Engineer: The target is an MmcQ-like protein from Gammaproteobacteria: MEQVHLEHYLHNLKAAQQDYPFGPDVLVYKVMGKMFALLTKNEAGCSVNLKAQPSDVEVLVDEFMAISPGYHMNKRHWITVKLKGDVPAGMIENLAGQSYALVVSKLTKKLQLELDELAYIGKE

The starting design is an 83-residue minibinder: SPMTREEIIEEQFEKAVSLEKTVRFHPSLLERLKSLLERLAAGEGDIEQLLDDIADTIIQIKYSGDYIPKLIREIRELQEMLQ

This is the structural model for those sequences.
């Protein structure tokens, strides 16, 4: 999967905000102040850290060579996905969407209501 | 293609600005972590939300801690290219 396609997908998620607090090689994506994706580029290539349920982490790491437990993250709740490898591009998008949904599902009721009230402006 | 002397100096300046920004950001993460830990110890607010915020703050501290020495190393490498 190409990095720009994943960036486009992540950018179009509702209320997603992108920042570079650790330089241009680490893109941090947040929804309502909570991280749901960290997209990194280095000499080894491009990878994305995504949140996942613990049971899914175990299965995904077992099934795919391009998926490992989260780098610098709580390894039971995060995966690292190499963008080039044995994971199809459509699956990477699905995993990114599931990370976003998981983070949103754990927001406070107040923040979920605020998110629901936001207009879908400037993102499409 | 090799960088010109002017390009090297400009790159070095941009990295120095990034370093200064990051060095200011890192203590704010530590202060945020301290505040979150104090609230947890006091039993204030939603415990699961506090634990999640603590975990997110620790992740950012780790990334910030890696970025500072990376910037210093890159500035030194650019300085060597000017020699």
């Amino acid at each position: 999967m190409e990095q720009v396609h994943l960036e486009h997908y992540l950018h179009n998620l509702k209320a997603a905000q992108q920042d570079y607090p650790f330089g241009p090689d680490v893109l941090v994506y947040k929804v309502m102040g909570k991280m749901f994706a960290l997209l990194t580029k280095n000499e080894a290539g491009c990878s994305v850290n995504l949140k996942a349920q613990p049971s899914d982490v175990e299965v995904l790491v077992d099934e795919f060579m391009a998926i490992s437990p989260g780098y610098h993250m709580n390894k039971r709740h995060w995966i690292t996905v190499k963008l080039k490898g044995d994971v199809p591009a459509g699956m990477i998008e699905n995993l990114a969407g599931q990370s976003y949904a998981l983070v949103v599902s754990k927001l406070t009721k107040k923040l979920q209501l605020e998110l629901d009230e936001l207009a879908y402006i400037g993102k499409e | 293609s090799p960088m010109t002397r002017e390009e090297i100096i400009e790159e070095q300046f941009e990295k120095a600005v990034s370093l200064e920004k990051t060095v200011r950001f890192h203590p704010s993460l530590l202060e945020r972590l301290k505040s979150l830990l104090e609230r947890l110890a006091a039993g204030e607010g939603d415990i699961e939300q506090l634990l999640d915020d603590i975990a997110d703050t620790i992740i950012q501290i780790k990334y910030s801690g890696d970025y500072i020495p990376k910037l210093i190393r890159e500035i030194r490498e650019l300085q060597e290219m000017l020699q």

How does it sit on the target?

Analyst: It has no reliably predicted placement. Every structure and binding effect here is inferred by computation rather than observed. Each trial mutates the working design, the best binder so far, and only improvements carry forward.

Engineer: Does Lys70Arg, in binder helix 2, make it bind less or more avidly?

Analyst: Less avidly, by prediction. Arginine keeps the positive charge, but neither version has a dependable pose, so contacts cannot explain the decline.

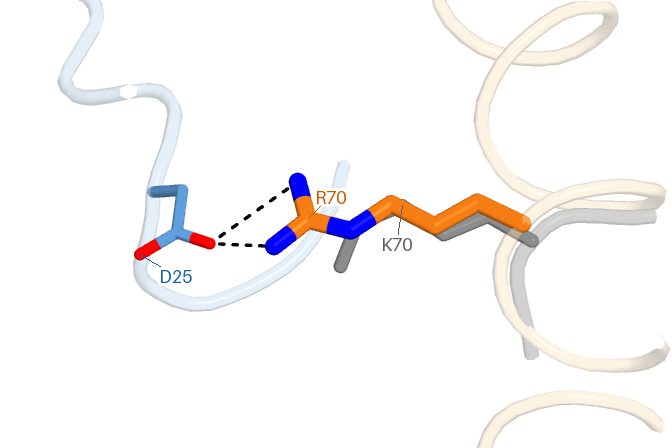
Lys70Arg with target Asp25, showing the old side chain in gray, the new in orange and the target residue in blue. Throughout, dashed lines are the polar contacts of just the one model drawn; the text goes by what most predictions agree on, which may be fewer bonds.

Engineer: Does Asp56Ser, in the same helix, weaken or strengthen the association?

Analyst: It is predicted to weaken it. A small hydroxyl replaces a negative charge, and the binder's placement stays uncertain.

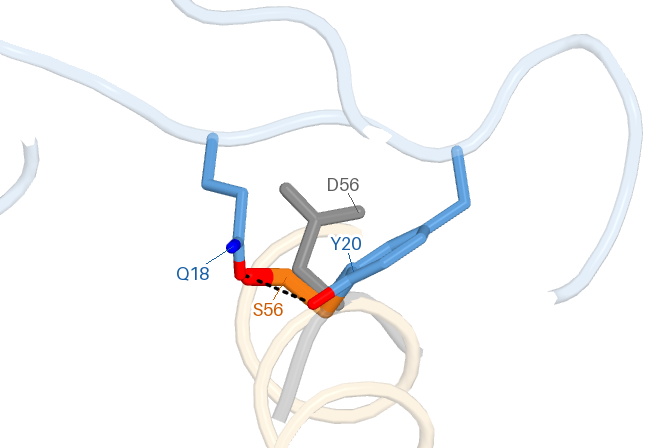
Asp56Ser with target Gln18 and Tyr20, the old binder laid onto the new pose.

Engineer: How would you describe the impact of Tyr67Leu, also in helix 2?

Analyst: Negative, most likely, as modelled. An aromatic ring gives way to a smaller aliphatic group, with no trustworthy pose to show why that hurts.

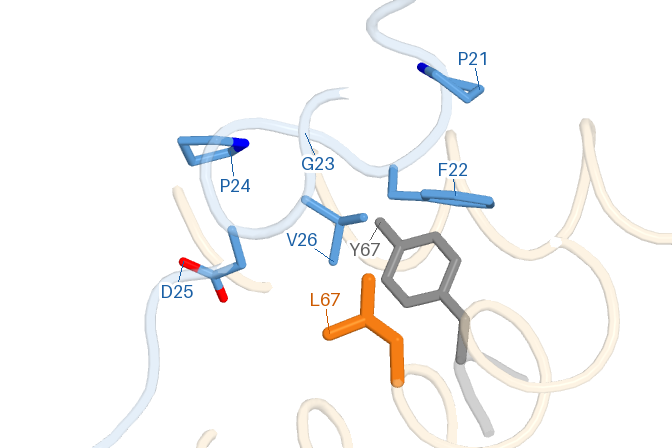
Tyr67Leu with target residues Pro21 through Val26.

Engineer: Would neighboring Asp66Tyr tighten or loosen the grip?

Analyst: Loosen it, the prediction says. Trading the carboxylate for a bulky ring still leaves the binder without a settled position.

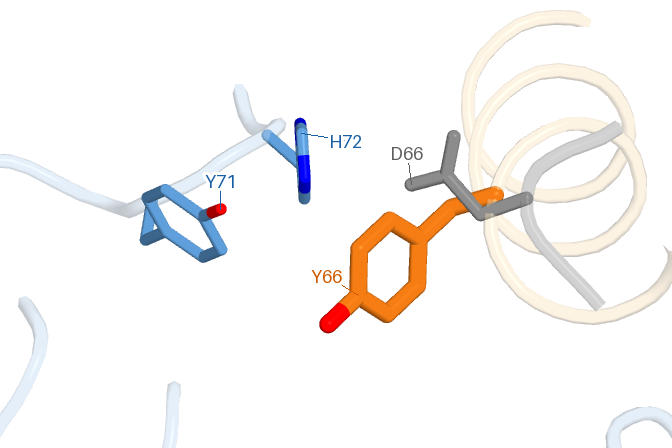
Asp66Tyr with target Tyr71 and His72.

Engineer: What happens if we go with Tyr63Lys, a turn earlier?

Analyst: Predicted binding gets weaker. A flexible, charged chain replaces the ring, and the pose remains unresolved. The starting sequence is still the working design.

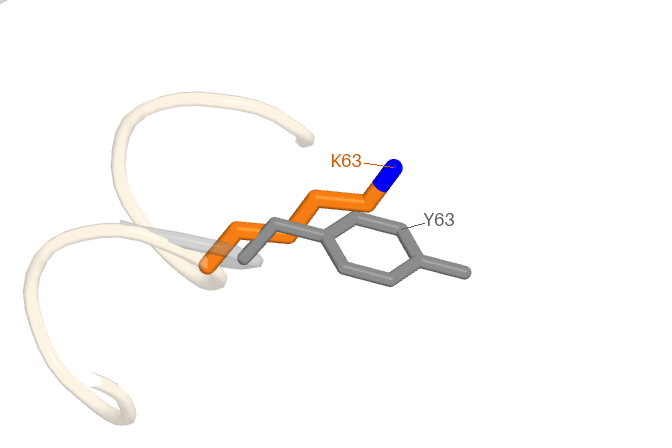
Tyr63Lys, the old binder laid onto the new pose, with no target residue close enough to draw.

Engineer: Could Ile9Lys in helix 1, together with Asp56Gln and Tyr63Phe, weaken the interaction?

Analyst: Unlikely; they are predicted to strengthen it, and a credible pose appears. Binder Gln56 lies against target Lys34 and Met35 and hydrogen-bonds to the Met35 backbone. Binder Phe63 nestles among target Phe22, Val26, Leu38 and His72, a largely nonpolar patch that plausibly suits a ring without a hydroxyl. Binder Lys9 makes no consistent contact. All three carry forward, though this trial cannot divide the credit.

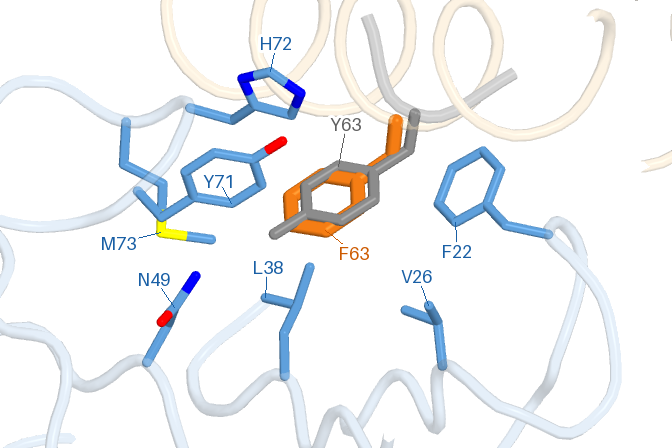
Tyr63Phe with target residues including Phe22, Val26, Leu38 and His72.

Engineer: Does the Gln56Ala variant bind less or more avidly than this new working design?

Analyst: Far less avidly, as computed, and the pose becomes uncertain again. Alanine cannot reproduce glutamine's hydrogen bond to target Met35 and offers little packing surface, which suggests that glutamine anchors the helix.

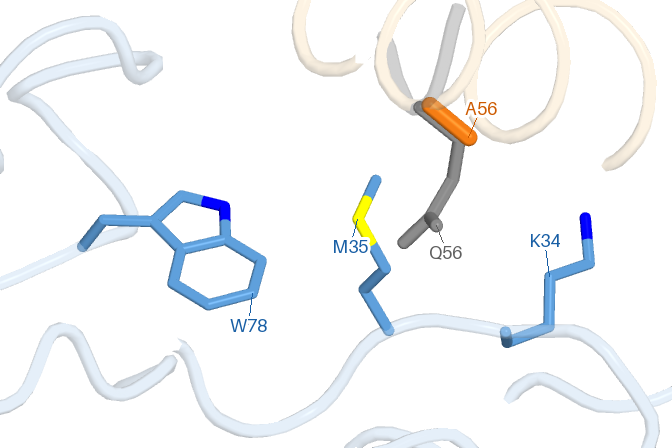
Gln56Ala laid onto the earlier pose, with target Lys34, Met35 and Trp78.

Engineer: Does Asp53Gln, in helix 2, weaken or strengthen the association?

Analyst: It greatly weakens the predicted association. Binder Asp53 forms a salt bridge with target Lys34, whereas the neutral glutamine variant has no reliable pose. The charge appears important.

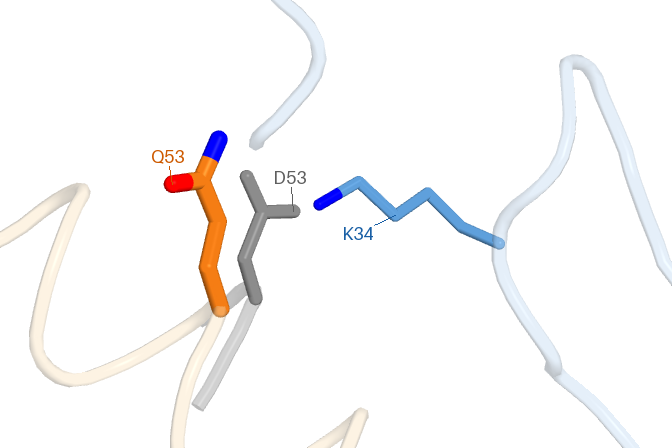
Asp53Gln laid onto the earlier pose, with target Lys34.

Engineer: How would you describe the impact of nearby Ala55Asp?

Analyst: Strongly positive, by prediction. Alanine has no lasting contact, while aspartate touches target Asn74 and hydrogen-bonds to it. An idle position apparently gains an acceptor suited to that polar neighbor. Asp55 joins the working design.

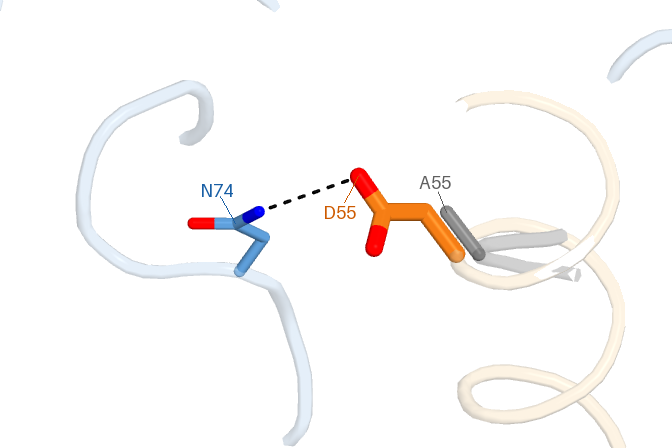
Ala55Asp with target Asn74.

Engineer: Would Asp55Glu tighten or loosen the grip?

Analyst: Loosen it, in the model. Glutamate keeps a hydrogen bond to target Asn74 and adds one to target Trp78, but loses the packing against Asn74. The longer, more flexible chain may cost more than the added bond returns, so Asp55 stays.

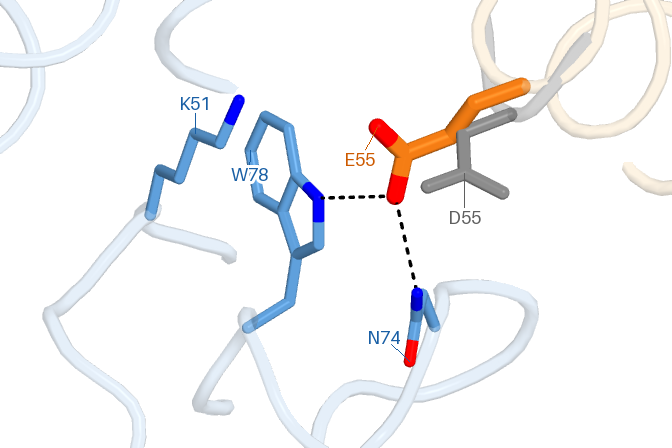
Asp55Glu with target Lys51, Asn74 and Trp78.

Engineer: What happens if we go with Ile8Ala, in helix 1?

Analyst: Nothing really; predicted binding is roughly unchanged. Neither side chain steadily engages the target, and the working design keeps isoleucine.

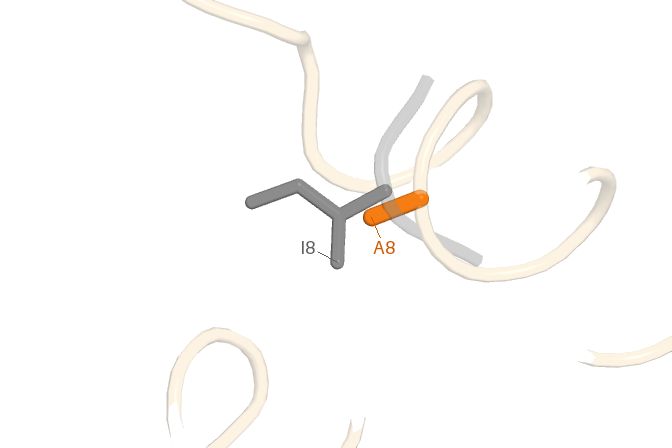
Ile8Ala, with no target residue close enough to draw.

Engineer: Could Gln56Ser, Phe63Ile and Tyr67Phe together weaken the interaction?

Analyst: Yes, they are expected to weaken it severely, leaving no dependable pose. Serine may be too short to reach the target's Met35 backbone, and isoleucine may fit the nonpolar patch poorly. Binder Tyr67, which rests on target Phe22 and Gly23, also loses its hydroxyl. The individual effects cannot be separated.

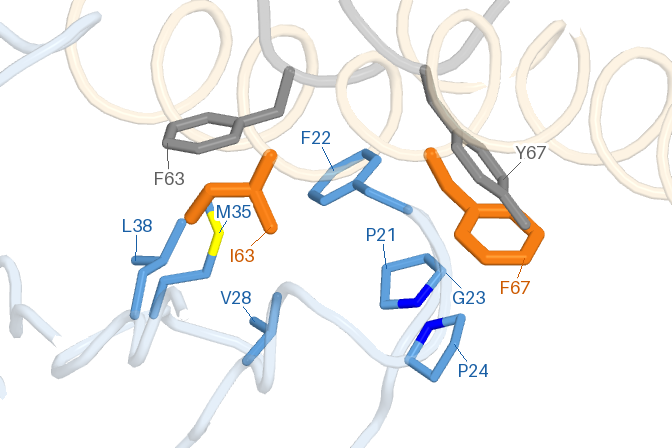
Phe63Ile and Tyr67Phe laid onto the earlier pose, with target residues including Phe22, Gly23 and Leu38.

Engineer: With Gln56Glu, Phe63Met and Ser64Thr, does it bind less or more avidly?

Analyst: Much less avidly, according to the prediction. Binder Glu56 keeps the backbone hydrogen bond and gains a salt bridge to target Lys34, but binder Asp52 loses its own, perhaps through competition. Met63 lacks phenylalanine's contact with target Leu38, and Thr64 only grazes target Phe22, where serine sits snugly. Binder Gln60 also leaves target Met35. A new salt bridge need not mean a net gain.

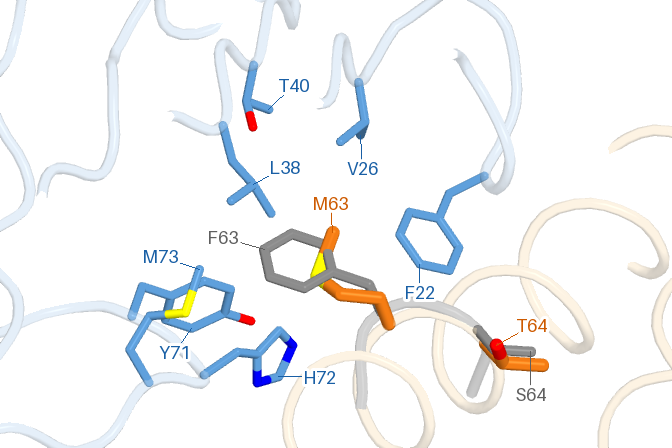
Phe63Met and Ser64Thr with target residues including Phe22, Val26, Leu38 and His72.

Engineer: Do Gln60Leu, Lys62Tyr and Asp66Ile, all in helix 2, weaken or strengthen the association?

Analyst: They weaken it sharply in the model, and the pose shifts. Leu60 keeps target Phe22 but loses Met35. Tyr62 adds a hydrogen bond to target His72, while nonpolar Ile66 forfeits aspartate's bonds to target Tyr71 and His72. Binder Lys21 and Thr22 gain contacts along target Tyr20 to Phe22, but binder Asp55 loses target Asn74 and binder Phe63 loses target Val26. The losses seem to outweigh the gains.

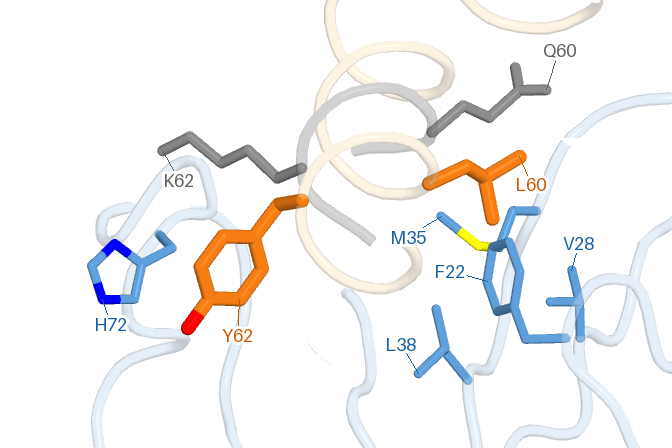
Gln60Leu and Lys62Tyr with target residues including Phe22, Met35 and His72.

Engineer: How would you describe the impact of Phe25Met, in helix 1?

Analyst: Positive, most likely, as computed. Neither the ring nor the more flexible methionine touches the target consistently, so contacts do not explain the gain. Met25 carries forward.

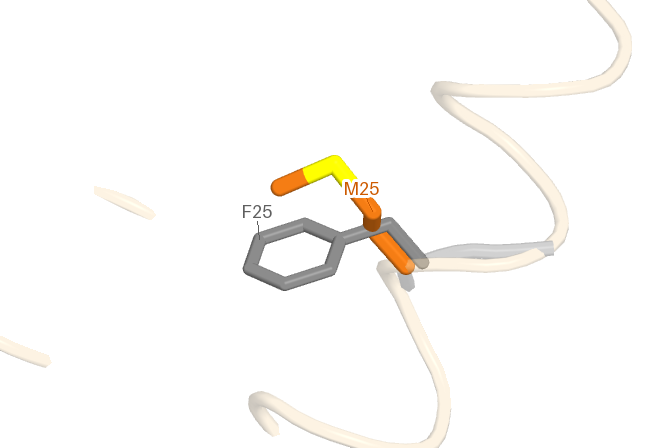
Phe25Met, with no target residue close enough to draw.

Engineer: Would Pro27Ala, in the same helix, tighten or loosen the grip?

Analyst: Tighten it, by prediction, so it is kept. Neither residue makes steady target contact, but binder Met25 now leans on target Pro21 and Phe22, and binder Gln49 hydrogen-bonds to the backbone of target Lys106. Removing proline's backbone constraint may let the binder settle more closely.

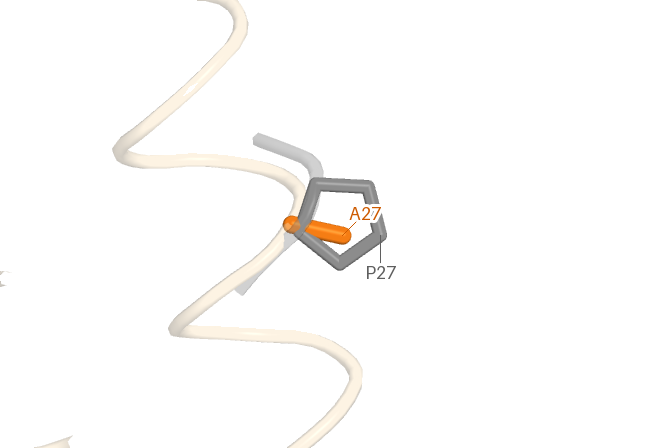
Pro27Ala, with no target residue close enough to draw.

Engineer: What happens if we go with Gln56Asn?

Analyst: Modelled binding gets weaker. Asparagine still touches target Met35 but loses the backbone hydrogen bond and the contact with target Lys34. It carries the same amide on a chain one carbon shorter, so reach seems to matter.

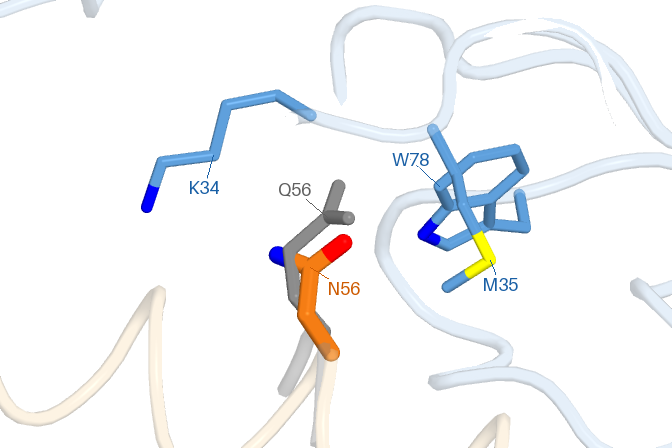
Gln56Asn with target Lys34, Met35 and Trp78.

Engineer: Could Gln56Met, Asp66Gln and Lys70Glu weaken the interaction?

Analyst: Yes, a large loss is predicted, with no reliable placement left. Methionine lacks the amide that bonds to target Met35, and Gln66 removes the charge beside target Tyr71 and His72. Binder Lys70 forms a salt bridge with target Asp25, which glutamate would probably repel. Any of these could contribute.

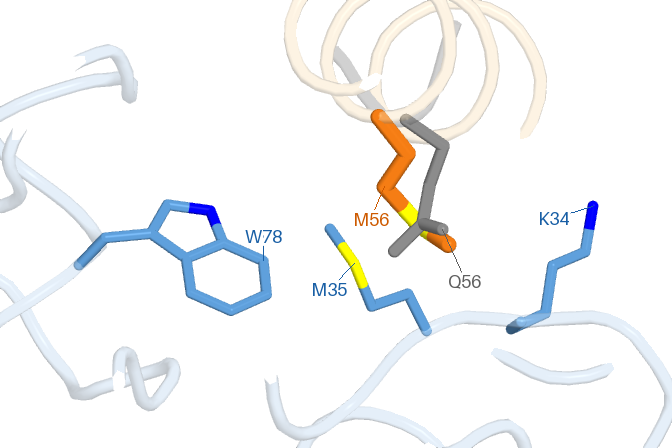
Gln56Met with target Lys34, Met35 and Trp78.

Engineer: Does the Tyr67Trp variant bind less or more avidly than the working design?

Analyst: Far less avidly, as modelled. Tyrosine touches target Phe22 and Gly23, while tryptophan spreads over target Phe22, Asp25, Val26 and Thr40. Other contacts appear too, including a hydrogen bond from binder Gln49 to target Lys34. However, binder Asp52, Asp55 and Ile59 lose their respective links to target Lys51, Asn74 and Trp78. The larger ring may disturb the fit farther along the helix.

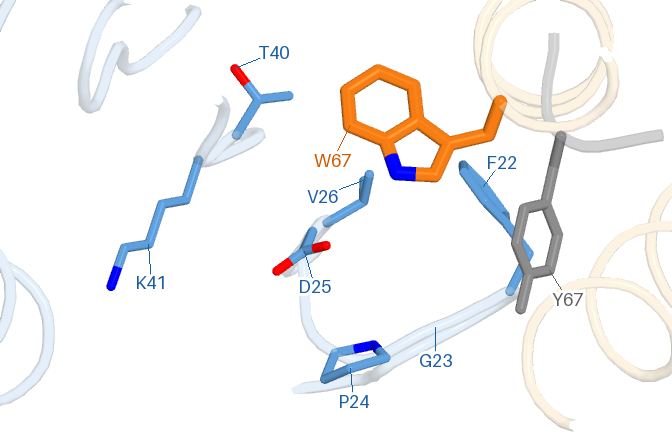
Tyr67Trp with target residues including Phe22, Gly23, Asp25, Val26 and Thr40.

Engineer: Which design comes out best overall?

Analyst: The one carrying Ile9Lys, Phe25Met, Pro27Ala, Ala55Asp, Asp56Gln and Tyr63Phe. It has a confidently modelled interface and is predicted to bind far better than the start.

Its sequence is: SPMTREEIKEEQFEKAVSLEKTVRMHASLLERLKSLLERLAAGEGDIEQLLDDIDQTIIQIKFSGDYIPKLIREIRELQEMLQ

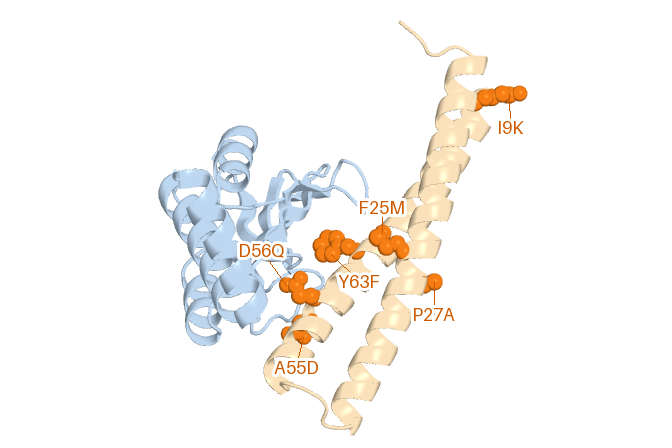
The whole final complex, with the target pale blue, the binder pale orange and side chains that differ from the start as orange spheres.

Engineer: What does this target want from a binder?

Analyst: The predictions favor an interface carried by helix 2, with a nonpolar center and polar flanks. At the center, binder Phe63 meets target Phe22, Val26, Leu38 and His72, and binder Ile59 meets target Met35, Met73 and Trp78. Binder Gln60, Ser64 and Tyr67 gather around target Phe22, joined from helix 1 by Met25 once position 27 is alanine.

On one flank, they favor glutamine at 56, long enough to reach the target's Met35 backbone, and aspartates at 52, 53 and 55 facing target Lys34, Lys51 and Asn74. On the other, binder Asp66 bonds to target Tyr71 and His72, and binder Lys70 pairs with target Asp25, although in a settled pose those two are only changed alongside other mutations.

The predictions argue against shortening binder residue 56, neutralizing 53, lengthening 55 or putting tryptophan at 67. They also discourage chasing a new contact at the expense of those already holding the helix in place.